The target was a TrmB N-terminal domain-containing transcription regulator from an unclassified member of the Euryarchaeota, and the sequence used may represent only part of the protein. Its binding site was a largely nonpolar surface formed by a helix, several strands and adjoining loops, with charged residues along the margins.

Target sequence: MPINAERIRRLMEFGLTEYQARVYLTLLDLGPATASEIAPLSRVPRTRIYATVQQLHGKGLVEILPETPQRYKPVAFAAYLRATAQDLRGRASQLEANLDALSREFAILAQQQPEPRGGFEAMYGRRNVRERLIEMYDSARWEVIGIGTTKSPGRIMRAFGPNLIQKAKEGVALKYAFCFTPENREDVKTLLKYAEVRHIDFLMPVYMHVIDGQEFLMSHPIPDDDSFYKGDDIAIWTDDGAIARAMAQMATRIWETGTPAGEDLVAEARAPRHTAVTPSGS

The starting binder was a 65-residue minibinder that met this site with two helices.

Starting sequence: MTRDERLLALYAEYLEDTREVLKAYLQGLVDDGDMSQEKADEIARLFKLNADAFLESYRRWVESQ

The predicted pose of the binder on its target:
């Protein structure tokens, strides 16, 4: 099946990164193939092919054939979706069947221990926000979603680039969305080495980071400039699962509306036609 | 209603629903003695500030299309 933006977007709606979608679609078109055969047709950087295939294998979308050189075989997407849905329904049914007993047992345990609760923090200052983001990234296990301002690509790499790079090496899916501009073009290109980056036409006045759907930070950069350490930023952070999951759904939706980045799109970036709104203090 | 107008309405509804959940949760922490009312009010205020900035900026972008 030929790669195109609509098919990539479609797969990304089901939780694949752009690189994962490109490699999977390439394999559907080629059949079983080696990394050398996938790389040029997928337009995924050669340095990212092996990690991307391993991620797809971990999701059950690719089988690894024991050959030299290794060949990779796609799993039918419909079969993957059916199996995933069936597993989720089974787990939901099992939880429902045990609801009363588990609720009673945990209520007894909770009376004997401090009430578990998520953390909530109000944070002031760019340094404090940066330190929290480093902790959040270091804890990431499978997915980071970042939606940010036009200055965010540069600040991200300067503030916690080594942490981000380490997580990419560990196979954590990194997903970002920004409005691409001539000014952030080179920073976007740098991020593309490690992450799936999408262009959104909308200018974000705040930035958001969601870690594993369980941890959330939203910050207003004050000022929204290139500095990674000076600023009077105003942020909230939480690891409350219900709130973080709700915000993860919103961040995912924003990211899904974006146009996946390629070298051509980044090279064609233009000045935005409007400016982001600055929040009113009260 | 265009796609972008539907997304604006969706984001506004989503943020308001999340704000109500947040306020109820924070009030529970205050009632249980796990958080001061002052800290709960500050967190809720900062969430609202950031959410309103996002929605107003998105609204202006939709209107510019």
């Amino acid at each position: 099946m030929p790669i195109n933006a609509e098919r990539i977007r479609r797969l990304m709606e089901f939780g694949l990164t752009e690189y994962q979608a490109r490699v999977y679609l390439t394999l559907l078109d080629l059949g079983p193939a080696t990394a050398s055969e996938i790389a040029p047709l997928s337009r995924v950087p050669r340095t990212r092919i092996y990690a991307t295939v391993q991620q797809l294998h971990g999701k059950g979308l690719v089988e690894i054939l024991p050959e030299t050189p290794q060949r990779y075989k796609p799993v039918a997407f419909a079969a993957y979706l059916r199996a995933t849905a069936q597993d989720l329904r089974g787990r939901a049914s099992q939880l429902e069947a045990n609801l009363d007993a588990l609720s009673r047992e945990f209520a007894i345990l909770a009376q004997q221990q401090p009430e578990p609760r998520g953390g909530f923090e109000a944070m002031y200052g760019r340094r404090n926000v940066r330190e929290r983001l480093i902790e959040m990234y270091d804890s990431a296990r499978w997915e980071v979603i970042g939606i940010g301002t036009t200055k965010s690509p540069g600040r991200i790499m300067r503030a916690f680039g080594p942490n981000l790079i380490q997580k990419a090496k560990e196979g954590v899916a990194l997903k970002y969305a920004f409005c691409f501009t001539p000014e952030n073009r080179e920073d976007v290109k740098t991020l593309l080495k490690y992450a799936e980056v999408r262009h959104i036409d909308f200018l974000m006045p705040v930035y958001m980071h969601v870690i594993d759907g369980q941890e959330f930070l939203m910050s207003h950069p004050i000022p929204d400039d290139d500095s990674f350490y000076k600023g009077d930023d105003i942020a909230i952070w939480t690891d409350d699962g219900a709130i973080a999951r709700a915000m993860a759904q919103m961040a995912t939706r924003i990211w899904e509306t974006g146009t996946p980045a390629g070298e051509d799109l980044v090279a064609e970036a233009r000045a935005p036609r409007h400016t982001a709104v600055t929040p009113s203090g009260s | 209603m265009t796609r972008d107008e539907r997304l604006l309405a969706l984001y506004a509804e989503y943020l308001e629903d999340t704000r109500e959940v947040l306020k109820a949760y924070l009030q529970g922490l205050v009632d249980d003695g796990d958080m001061s009312q002052e800290k709960a009010d500050e967190i809720a205020r900062l969430f609202k500030l950031n959410a309103d900035a996002f929605l107003e900026s998105y609204r202006r972008w939709v209107e510019s299309q």

All structures and binding changes came from a predictive model's assessment of each variant's interface, and none was measured. Each design added one swap to the current lead, the best variant up to that point, and was compared with it.

## Design 1: Phe54Tyr

The Phe54Tyr swap in the binder's second helix was predicted to be strongly deleterious. Phe54 had sat among target residues Phe202, Met204, Met250 and Ile254, whereas the tyrosine variant could not be placed reliably on the target. Tyrosine differs only by a hydroxyl, which probably lacked a hydrogen-bonding partner in this nonpolar pocket. The starting binder remained the current lead.

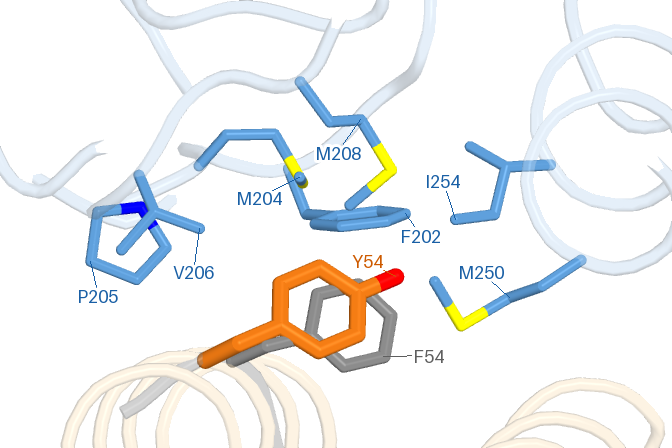
Phe54Tyr beside target Phe202, Met204, Met250 and Ile254, with the old side chain in gray, the new one in orange and target residues in blue. Only one of the repeated predictions is pictured each time, with dashes for its possible hydrogen bonds; the text follows the consensus of the predictions, so the two can differ.

## Design 2: Phe54Leu

The calculation strongly disfavored Phe54Leu, and the swap was discarded. No dependable binding geometry emerged, so the contacts of leucine could not be assessed. Leucine is hydrophobic but smaller than phenylalanine and has no flat ring. Together with the tyrosine result, this suggested that the pocket between target Phe202 and Met250 needed both nonpolar character and a close match in shape.

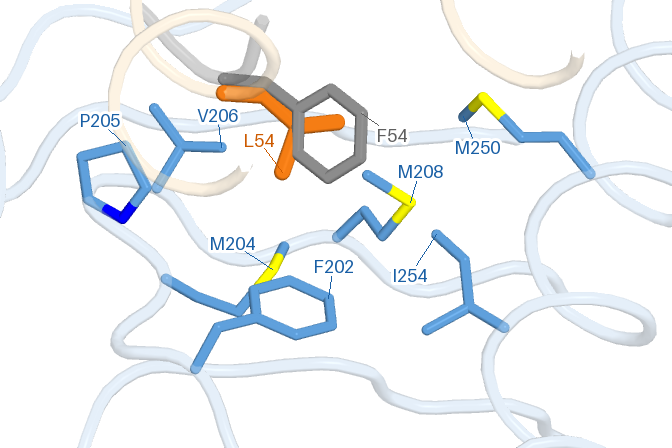
Phe54Leu among target Phe202, Met204, Met250 and Ile254.

## Design 3: Ala51Ser

Ala51Ser, in the second helix, was predicted to be neutral and was not kept. Both alanine and serine only grazed target Met218, so the added hydroxyl apparently had little to engage or disturb. Nearby, binder Ala53 came into contact with target Pro205.

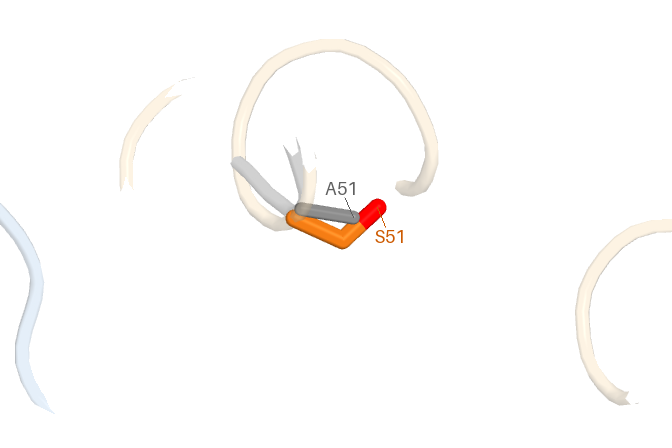
Ala51Ser with the old binder superimposed on the new pose and no target residue near enough to draw.

## Design 4: Leu22Met

Leu22Met, in the first helix, was predicted to stabilize the complex and became part of the current lead. Methionine lay against target Phe120 and Ile243, as leucine had, and its longer, unbranched chain may have fitted between them more easily. Elsewhere, binder Leu7, Thr18 and Ala53 gained contacts with target Arg253, Ile243 and Pro205, respectively, while binder Ser57 lost touch with target Phe202. The benefit could therefore also have reflected a small resettling of both helices.

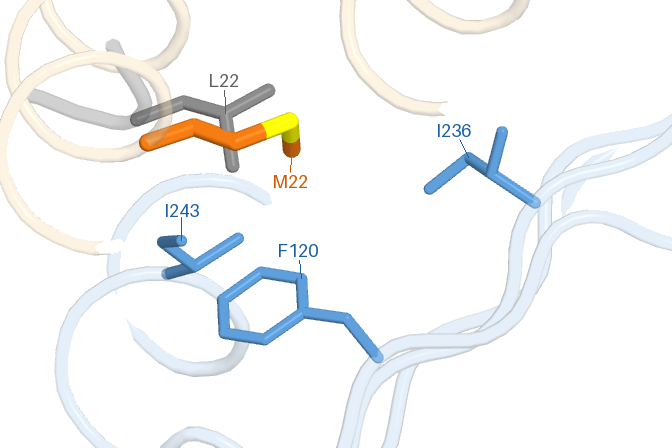
Leu22Met next to target Phe120, Ile236 and Ile243.

## Design 5: Ser57Ile

With Ser57Ile in the second helix, the design was expected to be a much weaker binder and was dropped. Ser57 had formed a hydrogen bond to the backbone of target Leu203 and rested against target Pro205 and Val277. The modelled placement of the isoleucine variant was too uncertain to interpret. Losing the hydroxyl, forcing a bulky branched group against the target loop, or both could have been responsible.

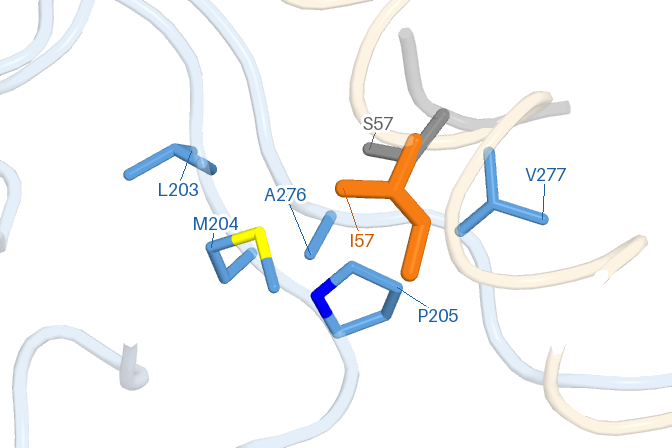
Ser57Ile near target Leu203, Pro205 and Val277, with the variant superimposed on the earlier design's pose.

## Design 6: Tyr14Glu

Tyr14Glu, in the first helix, was favored by the calculation and was carried forward with Met22. In the preceding lead, the tyrosine had leaned on target Gln249 and Met250. Glutamate gave up those contacts and formed a salt bridge with target Arg253. A flexible polar side chain may have suited this margin of the site better than an aromatic ring, although this comparison could not separate gaining the charge from removing the ring.

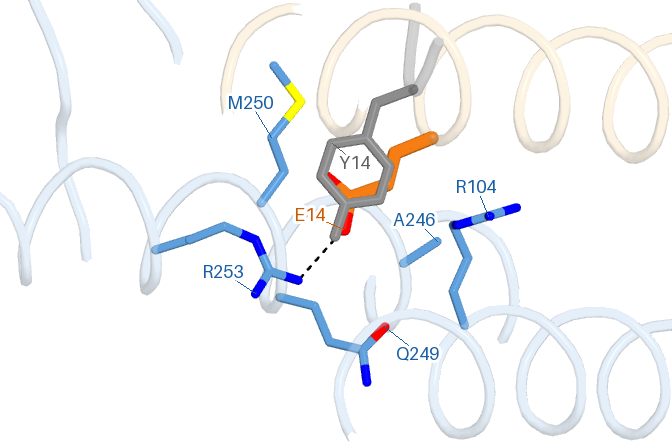
Tyr14Glu alongside target Ala246, Gln249, Met250 and Arg253.

## Design 7: Val21Glu

Val21Glu, in the first helix, left predicted binding essentially unchanged, so valine stayed. Both side chains touched target Ile243, and binder Ser57 and Trp61 picked up contacts with target Val277 and His274, respectively. The methylene groups of glutamate plausibly stood in for valine while its charged tip remained in solvent.

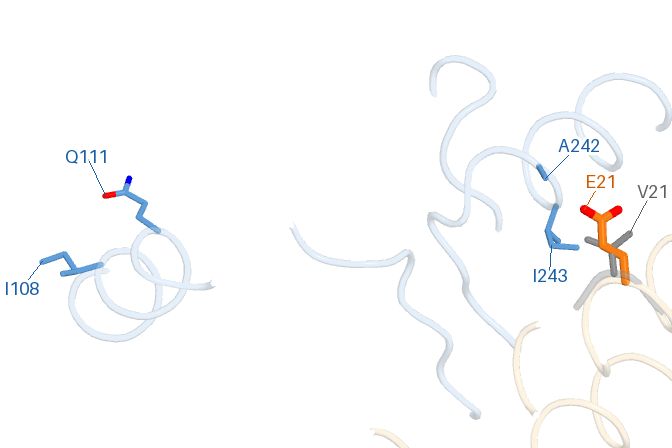
Val21Glu with target Ile108, Gln111, Ala242 and Ile243.

## Design 8: Tyr25Lys

The first-helix swap Tyr25Lys was predicted to be beneficial and joined Met22 and Glu14 in the current lead. Tyrosine had contacted target Phe120 and Asp240. Lysine preserved both contacts and added a salt bridge to Asp240, while binder Leu29 settled against Phe120. Lysine seemed well matched to this boundary, since its hydrocarbon stem could cover the aromatic ring while its amine paired with the acid.

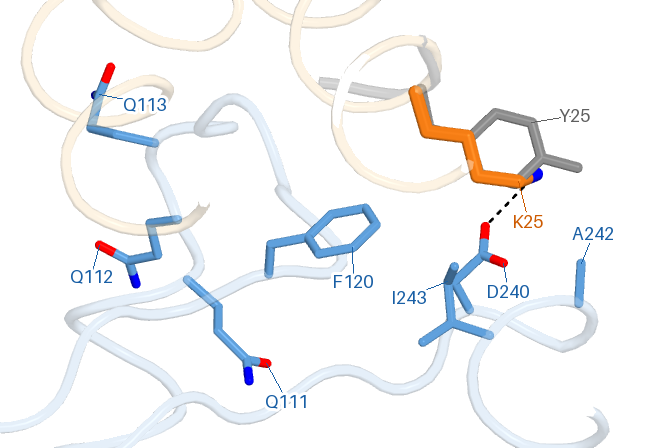
Tyr25Lys near target Phe120, Asp240, Ala242 and Ile243.

## Design 9: Asn50Met

The calculation neither favored nor disfavored Asn50Met in the second helix, and it was not adopted. Asparagine had contacted target Val206, Met218 and Ser219 and formed a hydrogen bond to the backbone of His220. Methionine lost that bond but extended the packing to target His220, Ala235 and Ile236. Binder Met22 and Phe47 also gained nonpolar contacts, whereas binder Glu42 and Leu46 drew away from target Ala122. These gains and losses may have offset each other.

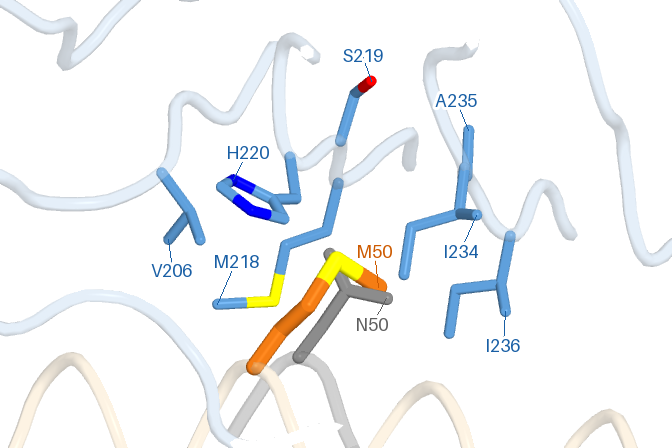
Asn50Met among target Val206, Met218, Ser219, His220, Ala235 and Ile236.

## Design 10: Glu14Gln

Glu14Gln was predicted to be neutral, and the current lead kept glutamate. The salt bridge to target Arg253 disappeared, leaving glutamine in only marginal contact with target Gln249, Met250 and Arg253. Farther away, binder Trp61 reached target His274. Because the uncharged amide did about as well, the earlier predicted gain at position 14 probably owed more to replacing tyrosine with a flexible polar residue than to the charge pair.

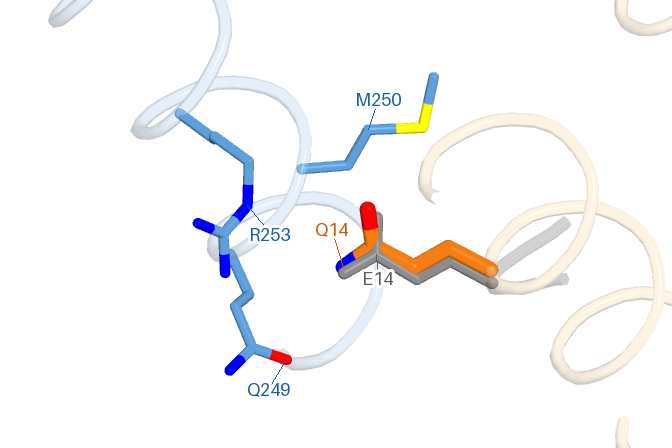
Glu14Gln beside target Gln249, Met250 and Arg253.

## Design 11: Trp61Tyr

The design carrying Trp61Tyr, near the end of the second helix, was expected to bind about as well as the current lead and did not replace it. Tyrosine retained the contacts of tryptophan with target Asp201 and Phe202 and added His274, while binder Arg60 met target Val277. Either aromatic ring appeared able to cover this loop.

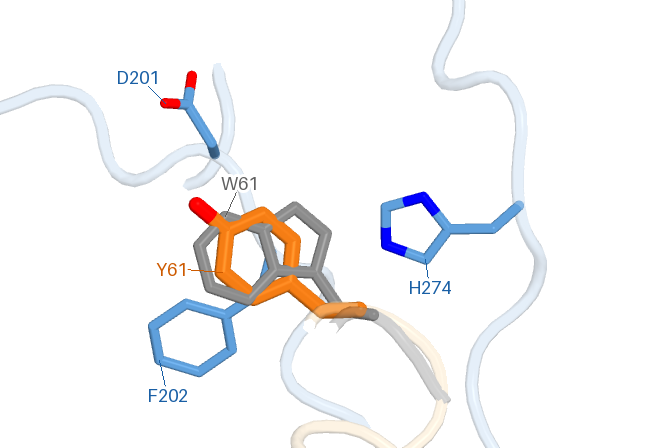
Trp61Tyr with target Asp201, Phe202 and His274, the old binder superimposed on the new pose.

## Design 12: Ser64Met

Ser64Met, at the binder's penultimate residue, had no appreciable effect on computed binding and was set aside. Serine had made no consistent contact, whereas methionine reached target Arg273 and His274, and binder Trp61 also touched His274. These contacts lay near the ends of both chains, where mobility may have limited their value.

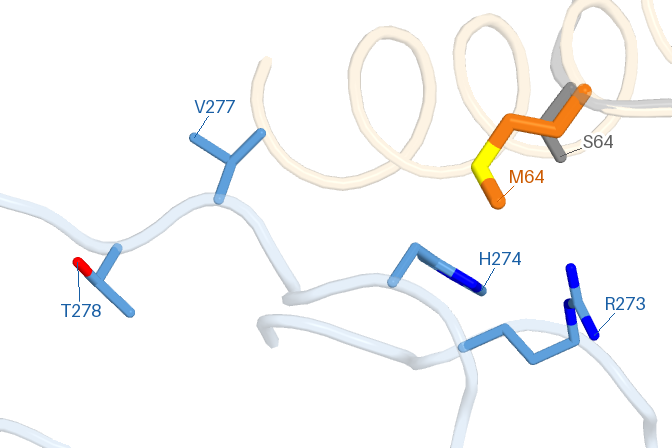
Ser64Met near target Arg273, His274, Val277 and Thr278.

## Design 13: Ala53Trp

Ala53Trp, in the second helix, was predicted neither to stabilize nor to destabilize the complex, so alanine was retained. Alanine had touched only target Pro205. Tryptophan also spread over target Val206, His220, Val277, Thr278 and Pro279 and formed a hydrogen bond to the Val277 backbone. The broader contact did not explain the unchanged outcome, though much of it again involved the target's possibly mobile tail.

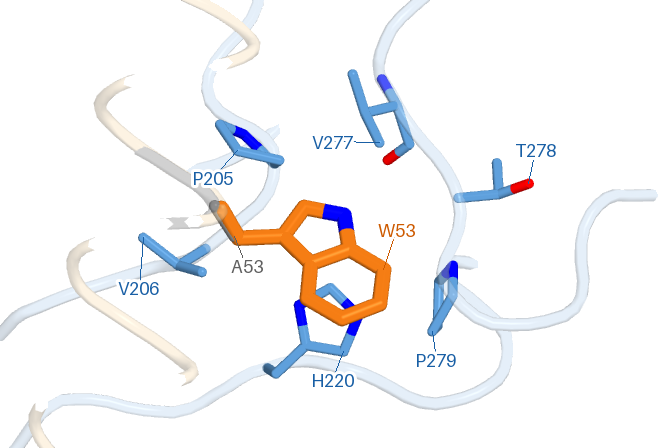
Ala53Trp with target Pro205, Val206, His220, Val277, Thr278 and Pro279.

## Design 14: Leu7Asp

Early in the first helix, Leu7Asp was predicted to be neutral and was not carried forward. Leucine had rested on target Arg253, while aspartate merely brushed target Thr257 and formed no salt bridge with the arginine. Binder Tyr11 also lost its contact with Arg253, suggesting that packing against this residue contributed little.

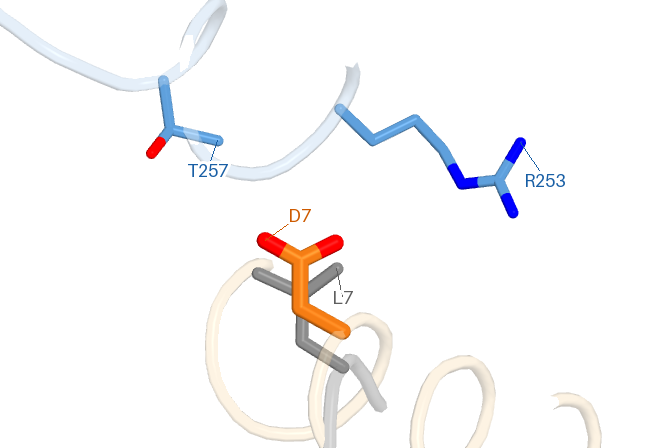
Leu7Asp beside target Arg253 and Thr257.

## Design 15: Asn50Lys

Asn50Lys gave about the same predicted binding as the current lead, which kept asparagine. Lysine maintained the contacts with target Val206, Met218 and Ser219 and also lay along His220 and Ala235. The hydrogen bond to the target His220 backbone gave way to bonds with that residue's side chain and the Ile234 backbone. Meanwhile, binder Glu42 lost packing with target Ala122 and Tyr124, and binder Leu46 with Ala122. As with methionine, a longer side chain seemed to trade one set of interactions for another.

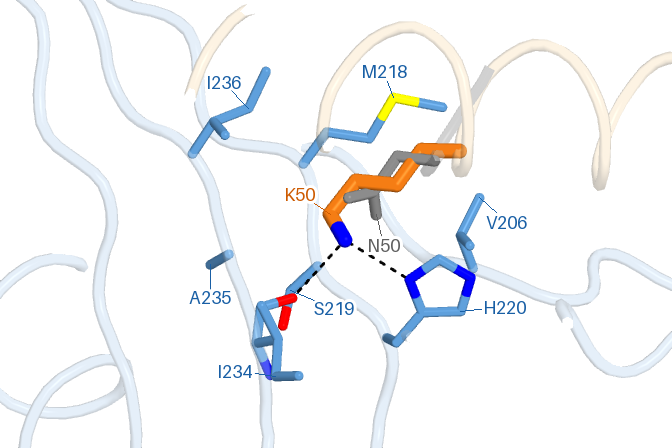
Asn50Lys among target Val206, Met218, Ser219, His220, Ile234 and Ala235.

## Design 16: Tyr58Phe

The calculation was indifferent to Tyr58Phe in the second helix, and tyrosine remained. Both rings lay against target Phe202, which implied that the ring supplied the contact and the hydroxyl was dispensable.

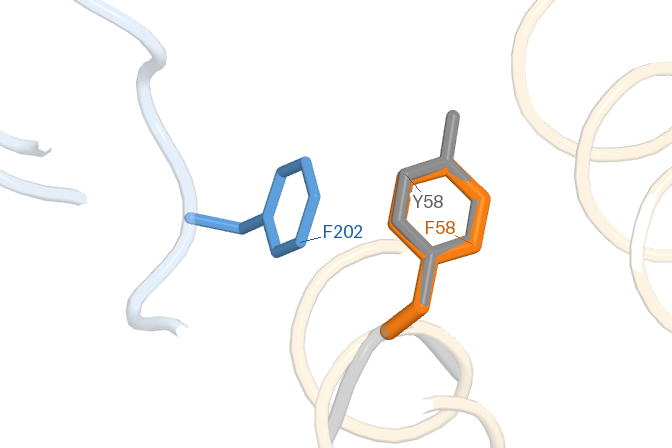
Tyr58Phe next to target Phe202.

## Overall lead and target preferences

The best variant overall was design 8, which combined Leu22Met, Tyr14Glu and Tyr25Lys. It was expected to be a much stronger binder than the starting sequence, and its interface was modelled with confidence.

Final sequence: MTRDERLLALYAEELEDTREVMKAKLQGLVDDGDMSQEKADEIARLFKLNADAFLESYRRWVESQ

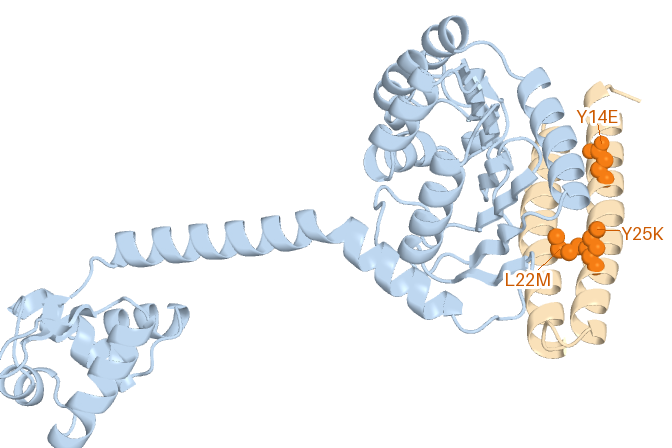
The whole final complex, with the target in pale blue, the binder in pale orange and the side chains changed from the start as orange spheres.

The predictions favored a nonpolar core with flexible polar residues at its margins. On the binder's first helix, Tyr11, Leu15 and Thr18 covered the target helix from Ile243 to Ile254, while Met22, Leu26 and Leu29 gathered around target Phe120. On the second, Ile43, Leu46 and Phe47 lay across the target strands, and Phe54 filled the pocket beside target Phe202. Of these binder positions only 22 and 54 were varied: methionine was preferred to leucine at 22, and phenylalanine to both alternatives at 54. At the margins, the calculation favored lysine at 25 facing target Asp240, glutamate or glutamine over tyrosine at 14, and a small hydrogen-bonding serine at 57.

Binder positions 7, 21, 50, 51, 53, 58, 61 and 64 tolerated the swaps tried, and extra contact with the target's tail brought no predicted benefit. The changes to avoid, according to the predictions, were a hydroxyl or a smaller aliphatic side chain at position 54 and a bulky, branched nonpolar residue at position 57.